The target was a bacterial PhnB protein, annotated as a putative DNA-binding, 3-demethylubiquinone-9 3-methyltransferase domain protein.

Target sequence: MQLNPYLNFNGNCDAAFKFYEKVLGGKIAFKITYGETPDSGGEQCPPASKDHLAHVRLEAPGLVLMGSDCPPGFFEKAQGITLSLTVDKLAEAERLYNALKENGEVKMALAKTFWAVGFAMVTDQFGTPWMINCEKEA

Starting minibinder sequence: SRERRELVERHKAALLRMSDDEPAYPGPYAFRAAAAAHIEAAAEKYRLSDSELRELFSYFILLLFRFFRRFFERQRQ

Predicted complex (target, then binder):
Amino acid sequence: MQLNPYLNFNGNCDAAFKFYEKVLGGKIAFKITYGETPDSGGEQCPPASKDHLAHVRLEAPGLVLMGSDCPPGFFEKAQGITLSLTVDKLAEAERLYNALKENGEVKMALAKTFWAVGFAMVTDQFGTPWMINCEKEA
Amino acid sequence: SRERRELVERHKAALLRMSDDEPAYPGPYAFRAAAAAHIEAAAEKYRLSDSELRELFSYFILLLFRFFRRFFERQRQ
Repeated sequence: MQLNPYLNFNGNCDAAFKFYEKVLGGKIAFKITYGETPDSGGEQCPPASKDHLAHVRLEAPGLVLMGSDCPPGFFEKAQGITLSLTVDKLAEAERLYNALKENGEVKMALAKTFWAVGFAMVTDQFGTPWMINCEKEA
Repeated sequence: SRERRELVERHKAALLRMSDDEPAYPGPYAFRAAAAAHIEAAAEKYRLSDSELRELFSYFILLLFRFFRRFFERQRQ
């Protein structure tokens, strides 16, 4: 059984996944734009959407993220869900925190708690909500 | 290659059937998510080539635009 988050964006999915590739140490395994279907039986992609992503897959150690850009008017901000990154090293928690908070919103700064040597909550610059959790240093 | 062609055509047929189940979806997000998950599972199970994967996603995009068009027209009526 695998759990693969599917993230929705409003035109900035490509920028977001390039950022996630760098931060999470992964590889974009597949990417396709709405405009890459020229033989769609006469149906045309809206011009504003041609370069937007219809689908993207990021593969990183221990995780897979997927996502796409929503057509205009269909985007809904992510709510009630948070992506939790569990790491074994406080230095990695610090790296992830500093990268993900860049131009984002810090909801809980990285700090020690009763259950973790490092815990943080941030919403990144693309609106994706994260937790970073290092319970023990391995 | 006939085996690989039949595999791709079988999954296209599944995507079409999913698209025709439009009343079962609360909106285009659900169809998009379901269709993408179907293609991703097929890609992993059968080790689809980049060409095969792009063909399935191109067909998915076609179905998605048809789905969006139906949805927009209902919103206007």

All structures and effects described here are model-based predictions, and none was tested experimentally.

The first variant changed the binder's L to F at position 53 and R to K at position 54. Predicted binding went down. Both original residues, on helix 3, had rested against target F30, and R54 had also formed a hydrogen bond to the target's K31 backbone and a salt bridge with its E36. The variant could not be placed reliably on the target, so its contacts offered no explanation, and neither mutation could be blamed alone.

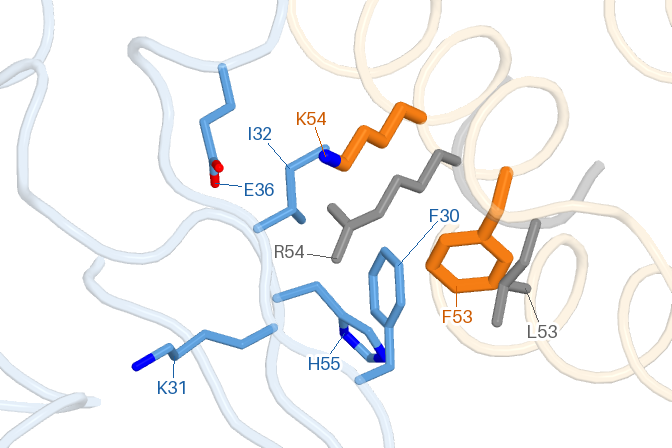
L to F at position 53 and R to K at position 54 near target F30, K31 and E36, with old side chains gray, new ones orange and target residues blue. The close-ups each come from a single predicted structure, whose polar contacts are dashed; the text counts only contacts that most of the models share.

A variant with R to T at position 32 and E to L at position 44 was predicted to keep the affinity of the working design, which was still the starting sequence. On helix 2, R32 had made hydrogen bonds to target N8, S68 and the backbone of D69, while E44 had only grazed target Q2. Neither replacement held a lasting contact, suggesting that the arginine's polar network contributed little net binding.

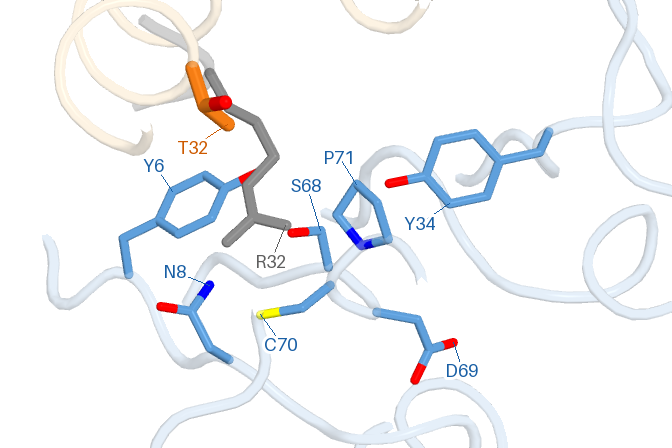
R to T at position 32, with target N8, S68 and D69.

For Y to F at position 29 together with E to K at position 40, computed affinity declined. Binder Y29 had lain against target N8, C70 and F74 and bonded to the backbone of F74 and F75. Binder E40 had touched target H55 and M66 and formed a salt bridge with R57. No dependable bound structure emerged. A lysine facing the target's arginine may have been repelled, but the tyrosine's hydroxyl was removed at the same time.

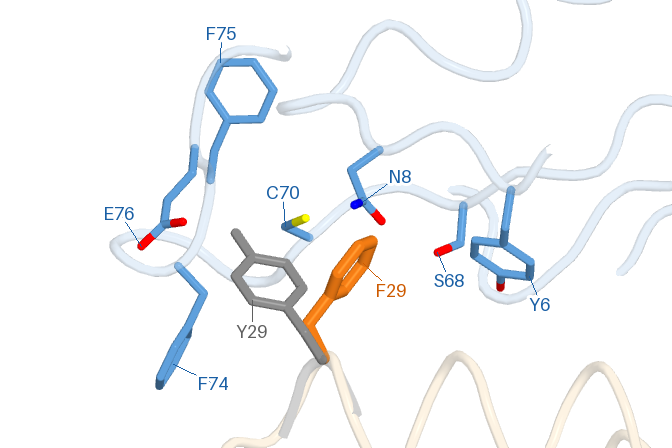
Y to F at position 29, with the variant laid onto the earlier design's pose beside target N8, C70, F74 and F75.

With A to M at position 36 and L to V at position 53, modelled binding weakened. The alanine had sat against target Y6 and the leucine against target F30. How this variant docked was uncertain, leaving the cause unresolved.

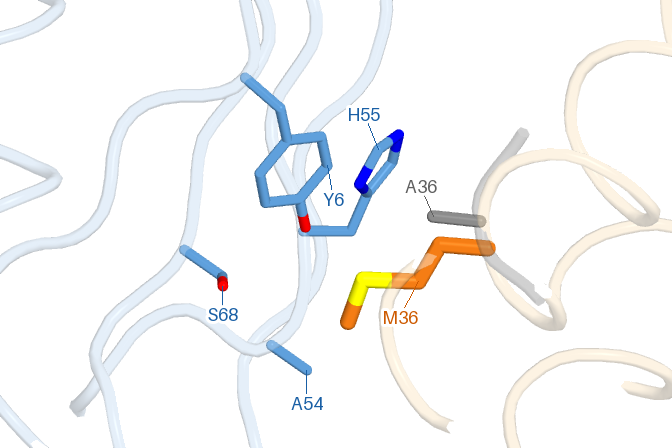
A to M at position 36, with target Y6 and H55.

After E to Q at position 40, predicted binding stayed put. Glutamine gave up the salt bridge and the contact with target M66, but formed hydrogen bonds to target H55 and R57. Meanwhile, binder E44 took up a salt bridge with that same arginine. A neutral polar side chain apparently sufficed, perhaps because a neighbour one helical turn away supplied the charge.

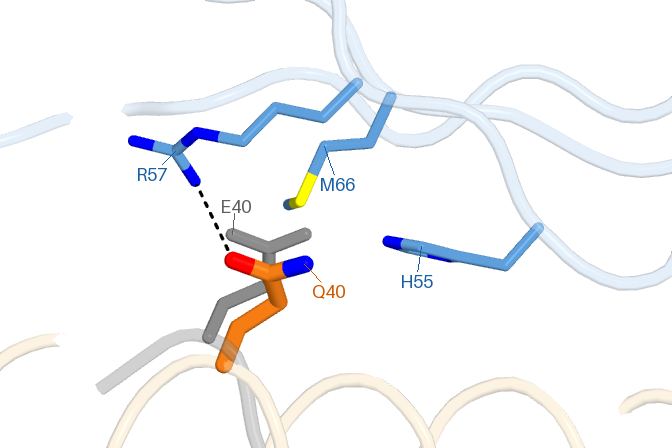
E to Q at position 40, with target H55, R57 and M66.

The variant carrying L to V at position 53 and L to W at position 64 was expected to match the working design's affinity. Valine still reached target F30. Tryptophan lay against target Y34 and P71, where leucine had merely brushed Y34, but binder P28 and F71 lost touch with target F74. The gains and losses may have cancelled.

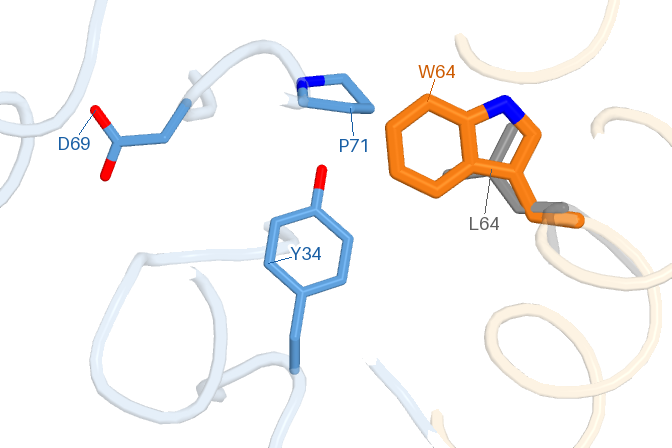
L to W at position 64, with target Y34 and P71.

For I to T at position 61 and R to N at position 69, computed affinity showed no real departure from the working design. Isoleucine had nestled among target I32, T37 and A54, whereas threonine met Y34 and T37. Asparagine lost the arginine's salt bridge to target E43 and scarcely reached that residue. The bridge therefore seemed dispensable, and threonine's compact, branched shape may have let it stand in for isoleucine.

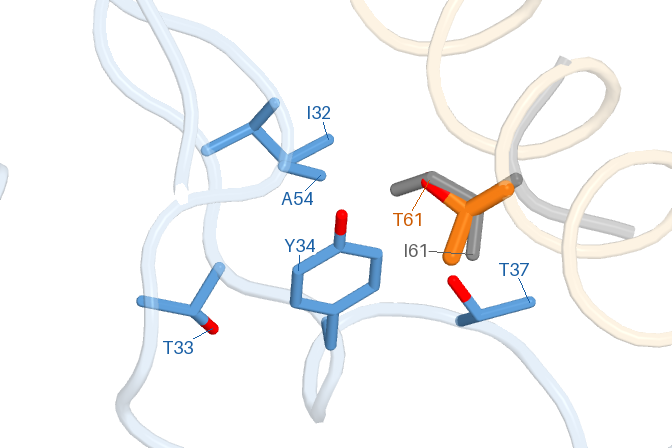
I to T at position 61, with target I32, Y34, T37 and A54.

With R to Y at position 54 and F to W at position 72, modelled binding held steady. Tyrosine preserved the contact with target F30 and the bond to the K31 backbone, and also reached I32. Salt bridges from binder R54 to target E36 and from binder R69 to target E43 disappeared, possibly offset by the added packing. Neither aromatic residue at position 72 engaged the target consistently.

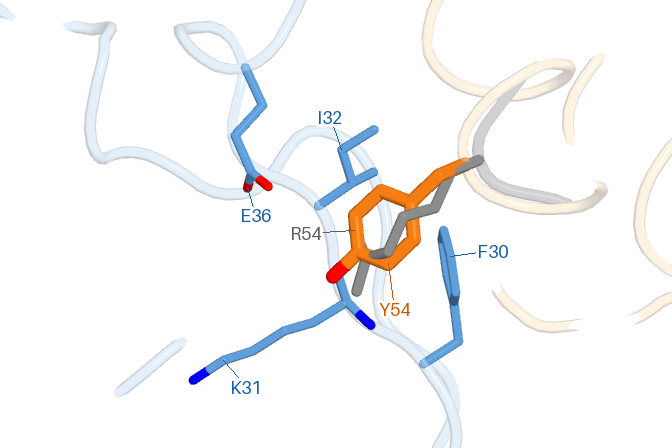
R to Y at position 54, with target F30, K31, I32 and E36.

After L to K at position 53, predicted binding went up. Both side chains leaned on target F30, so the contacts did not explain the gain. One possibility was that lysine's hydrocarbon stem covered the ring while its charged tip suited the surrounding water. This variant became the working design.

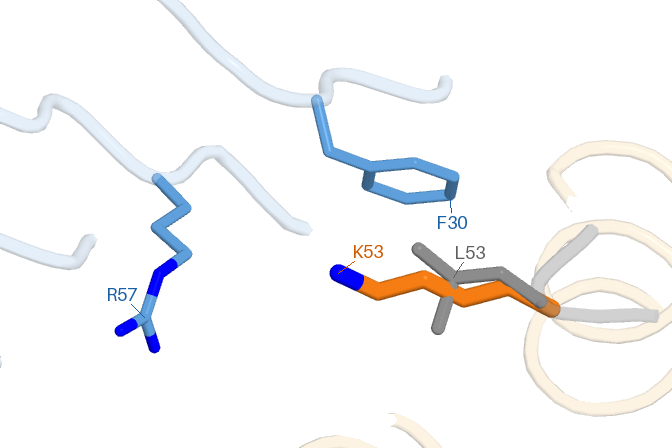
L to K at position 53, with target F30 and R57.

The variant with Y to M at position 29 was predicted to gain affinity. In the working design, tyrosine had touched target C70 and F74 and bonded to the F74 backbone. Methionine settled against target P71 and F74, while binder R32 stopped packing against target S68. A flexible, nonpolar chain plausibly fitted this loop well enough to outweigh the lost hydrogen bond. M29 was carried forward with K53.

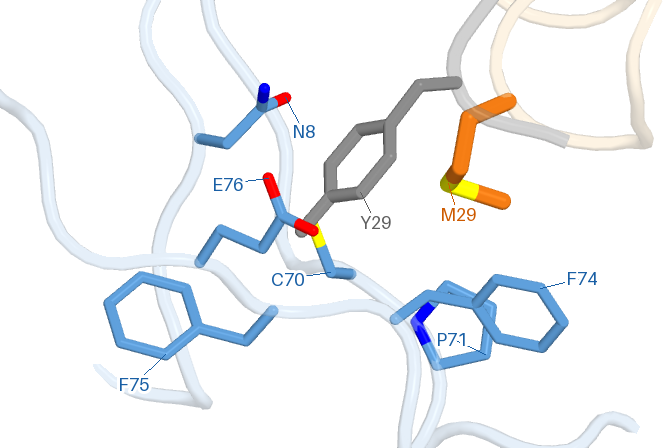
Y to M at position 29, with target C70, P71 and F74.

For D to Q at position 50, computed affinity was essentially unchanged. Aspartate had skimmed target F30, and glutamine formed a hydrogen bond to the backbone of target A29. However, binder K53 now lay near target R57, and repulsion between these positive charges may have offset the new bond. The mutation was not kept.

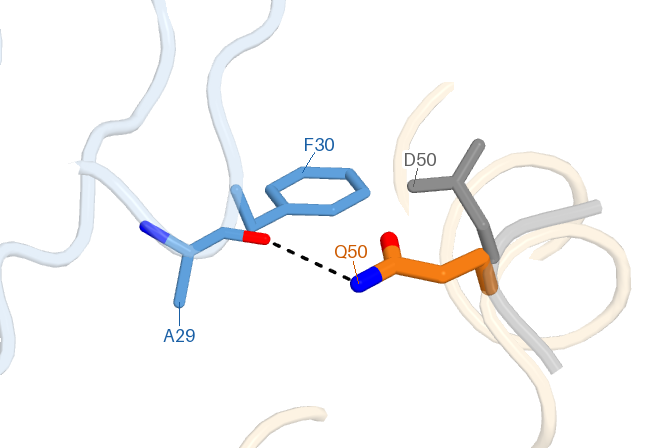
D to Q at position 50, with target A29 and F30.

With M to L at position 29 and A to I at position 36, modelled binding improved greatly. Leucine retained the contact with target F74 but not P71. Alanine had by now only grazed target Y6 and H55, whereas isoleucine pressed against both of these strand residues. Binder S58 lost a hydrogen bond to the target's E36 backbone. Filling a gap beside the target's rings with a branched hydrophobic group was a plausible source of the gain, although neither mutation was tried alone. Both entered the working design.

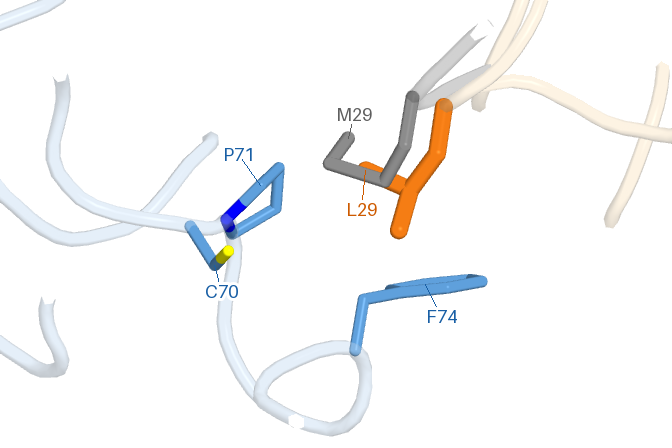
M to L at position 29, with target P71 and F74.

After L to V at position 29 and K to N at position 53, predicted binding went down. The new residues still touched target F74 and F30, respectively, and binder S58 gained a contact with target P38. These contacts gave no clear reason for the decline, though either shorter side chain might have covered its aromatic partner less fully. The working design retained L29 and K53.

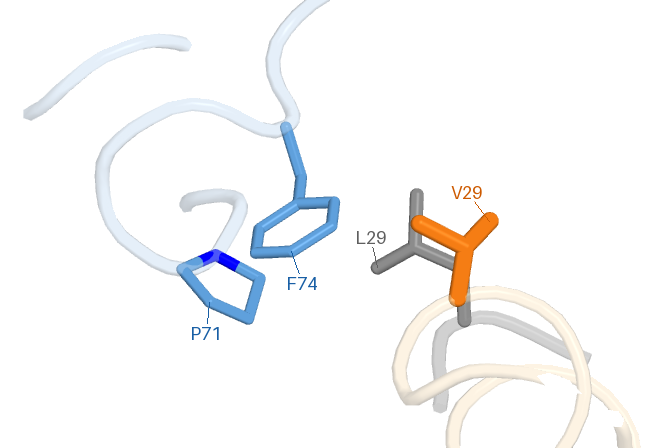
L to V at position 29, with target P71 and F74.

The variant combining F to I at position 68 and F to R at position 72 was expected to bind more tightly. Isoleucine preserved the phenylalanine's contacts with target P71 and F74. Arginine bonded to the backbone of target P72 from a position that had lacked a stable partner. Binder L29 also gained contact with target E76, and binder F71 with target F74, suggesting that the binder sat better against this loop. Both mutations were kept.

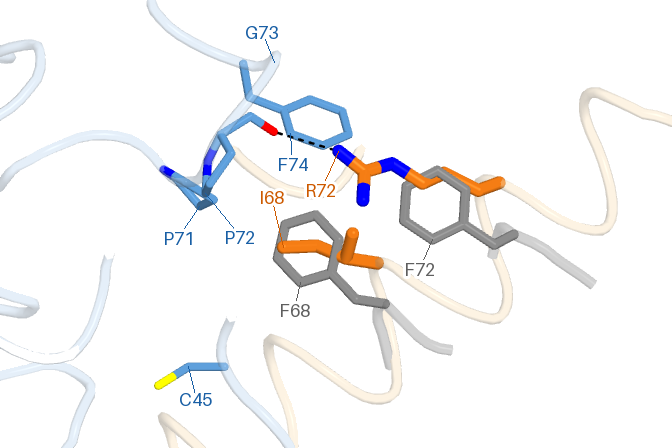
F to I at position 68 and F to R at position 72, with target P71, P72 and F74.

For R to E at position 72, computed affinity remained level with the working design. Glutamate lost the bond to target P72 and only brushed target F74. Since reversing the charge mattered so little, the preceding gain probably did not depend on that bond. It could have come from isoleucine at position 68 or from removing phenylalanine at position 72. The binder kept R72.

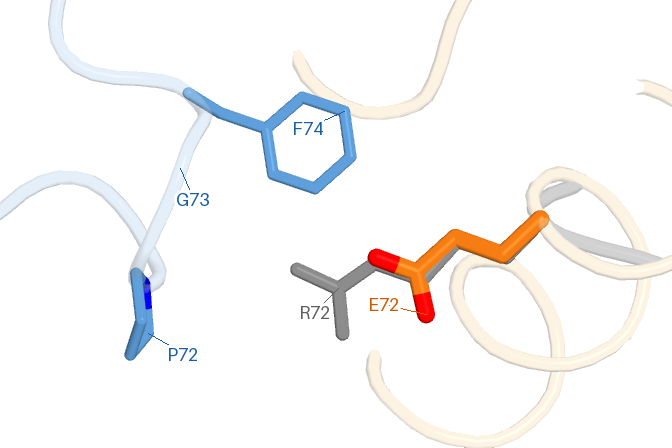
R to E at position 72, with target P72, G73 and F74.

With L to M at position 29 and K to L at position 53, modelled binding held steady. Methionine touched target P71 and F74 in place of F74 and E76, and leucine stayed on target F30. Restoring these earlier residues at no evident cost pointed indirectly to binder I36 as the source of the large gain. It also suggested that lysine's advantage depended on context or was masked by the accompanying mutation. The working design was left as it was.

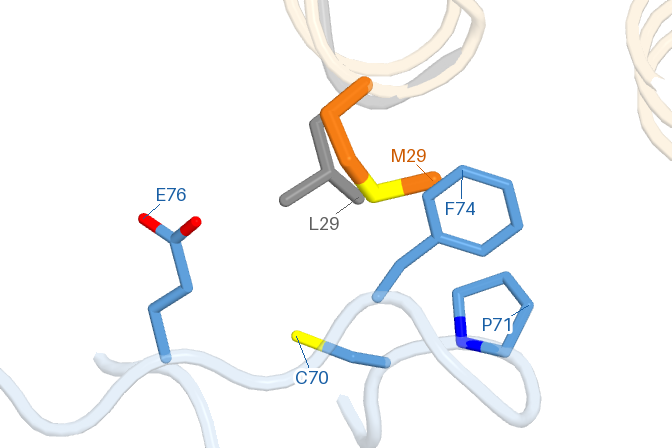
L to M at position 29, with target P71, F74 and E76.

After P to F at position 28 and S to Y at position 58, predicted binding went down. Phenylalanine added target P71 to the proline's contact with F74, and tyrosine spread across target I32, E36, T37 and P38, where serine had met only P38. Binder L29, however, lost its hold on target F74 and E76. One or both rings may have displaced packing more useful than any they supplied.

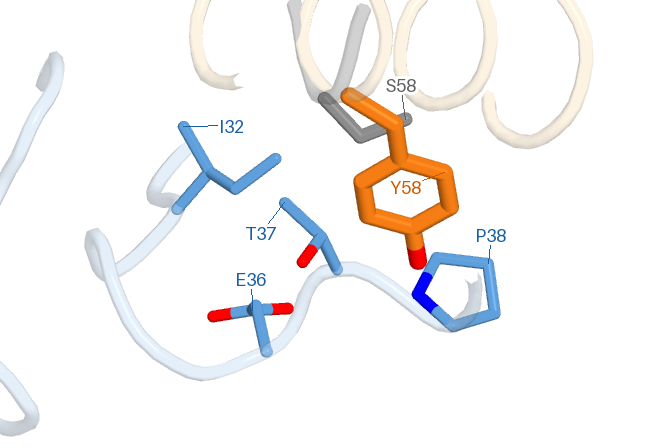
S to Y at position 58, with target I32, E36, T37 and P38.

The variant with I to R at position 61 was predicted to lose affinity. Isoleucine had fitted among target I32, Y34, T37 and A54. Arginine still touched Y34 and A54, and formed hydrogen bonds to the target's T37 side chain and the backbone of T33, Y34 and T37, but lost I32. Binder S58 and L62 gained contacts with target T37 and D39, respectively, while binder L29 lost target E76. Since threonine had been tolerated here, the likely problem was fitting a long, charged group into a partly nonpolar site, at a cost the new bonds did not repay.

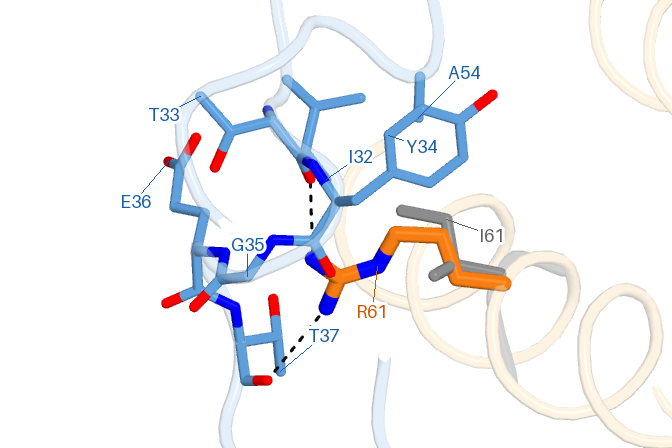
I to R at position 61, with target I32, T33, Y34, T37 and A54.

The best design overall carried Y to L at position 29, A to I at position 36, L to K at position 53, F to I at position 68 and F to R at position 72. Its predicted binding was far better than that of the starting sequence, and its interface was modelled with confidence.

Final sequence: SRERRELVERHKAALLRMSDDEPAYPGPLAFRAAAIAHIEAAAEKYRLSDSEKRELFSYFILLLFRFIRRFRERQRQ

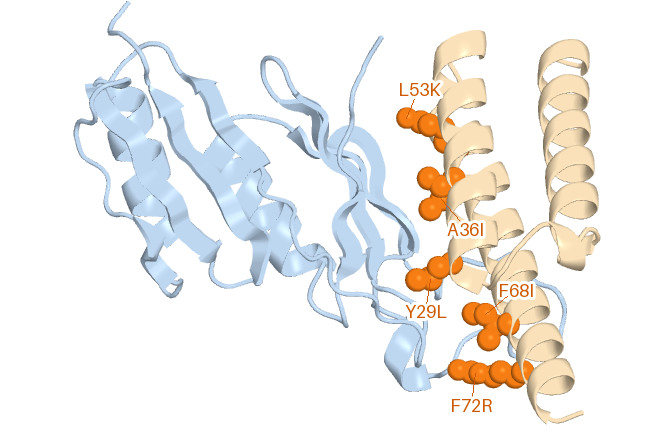
The whole final complex, with the target pale blue, the binder pale orange and side chains that differ from the start shown as orange spheres.

Taken together, the predictions favored well-fitted nonpolar packing against this target. On binder helix 2, that meant leucine or methionine at position 29 against target F74, and isoleucine at position 36 against target Y6. Position 40 accepted glutamate or glutamine as a polar partner for target H55 and R57. On helix 3, the favored choices were lysine at position 53 over target F30, with leucine workable in one later combination, a compact uncharged residue at position 61, and isoleucine at position 68 alongside either arginine or glutamate at position 72. Binder F57, against target F30, I32 and H55, and binder F65, against target Y34, C45 and P46, supplied further aromatic packing but were never varied.

The predictions argued against arginine at position 61. They also disfavored several pairs whose members could not be judged separately: F53 with K54, F29 with K40, M36 with V53, V29 with N53, and F28 with Y58, all on the binder. Extra bulk or extra hydrogen bonds did not reliably raise predicted affinity, and the fit of each side chain to its site appeared to matter more.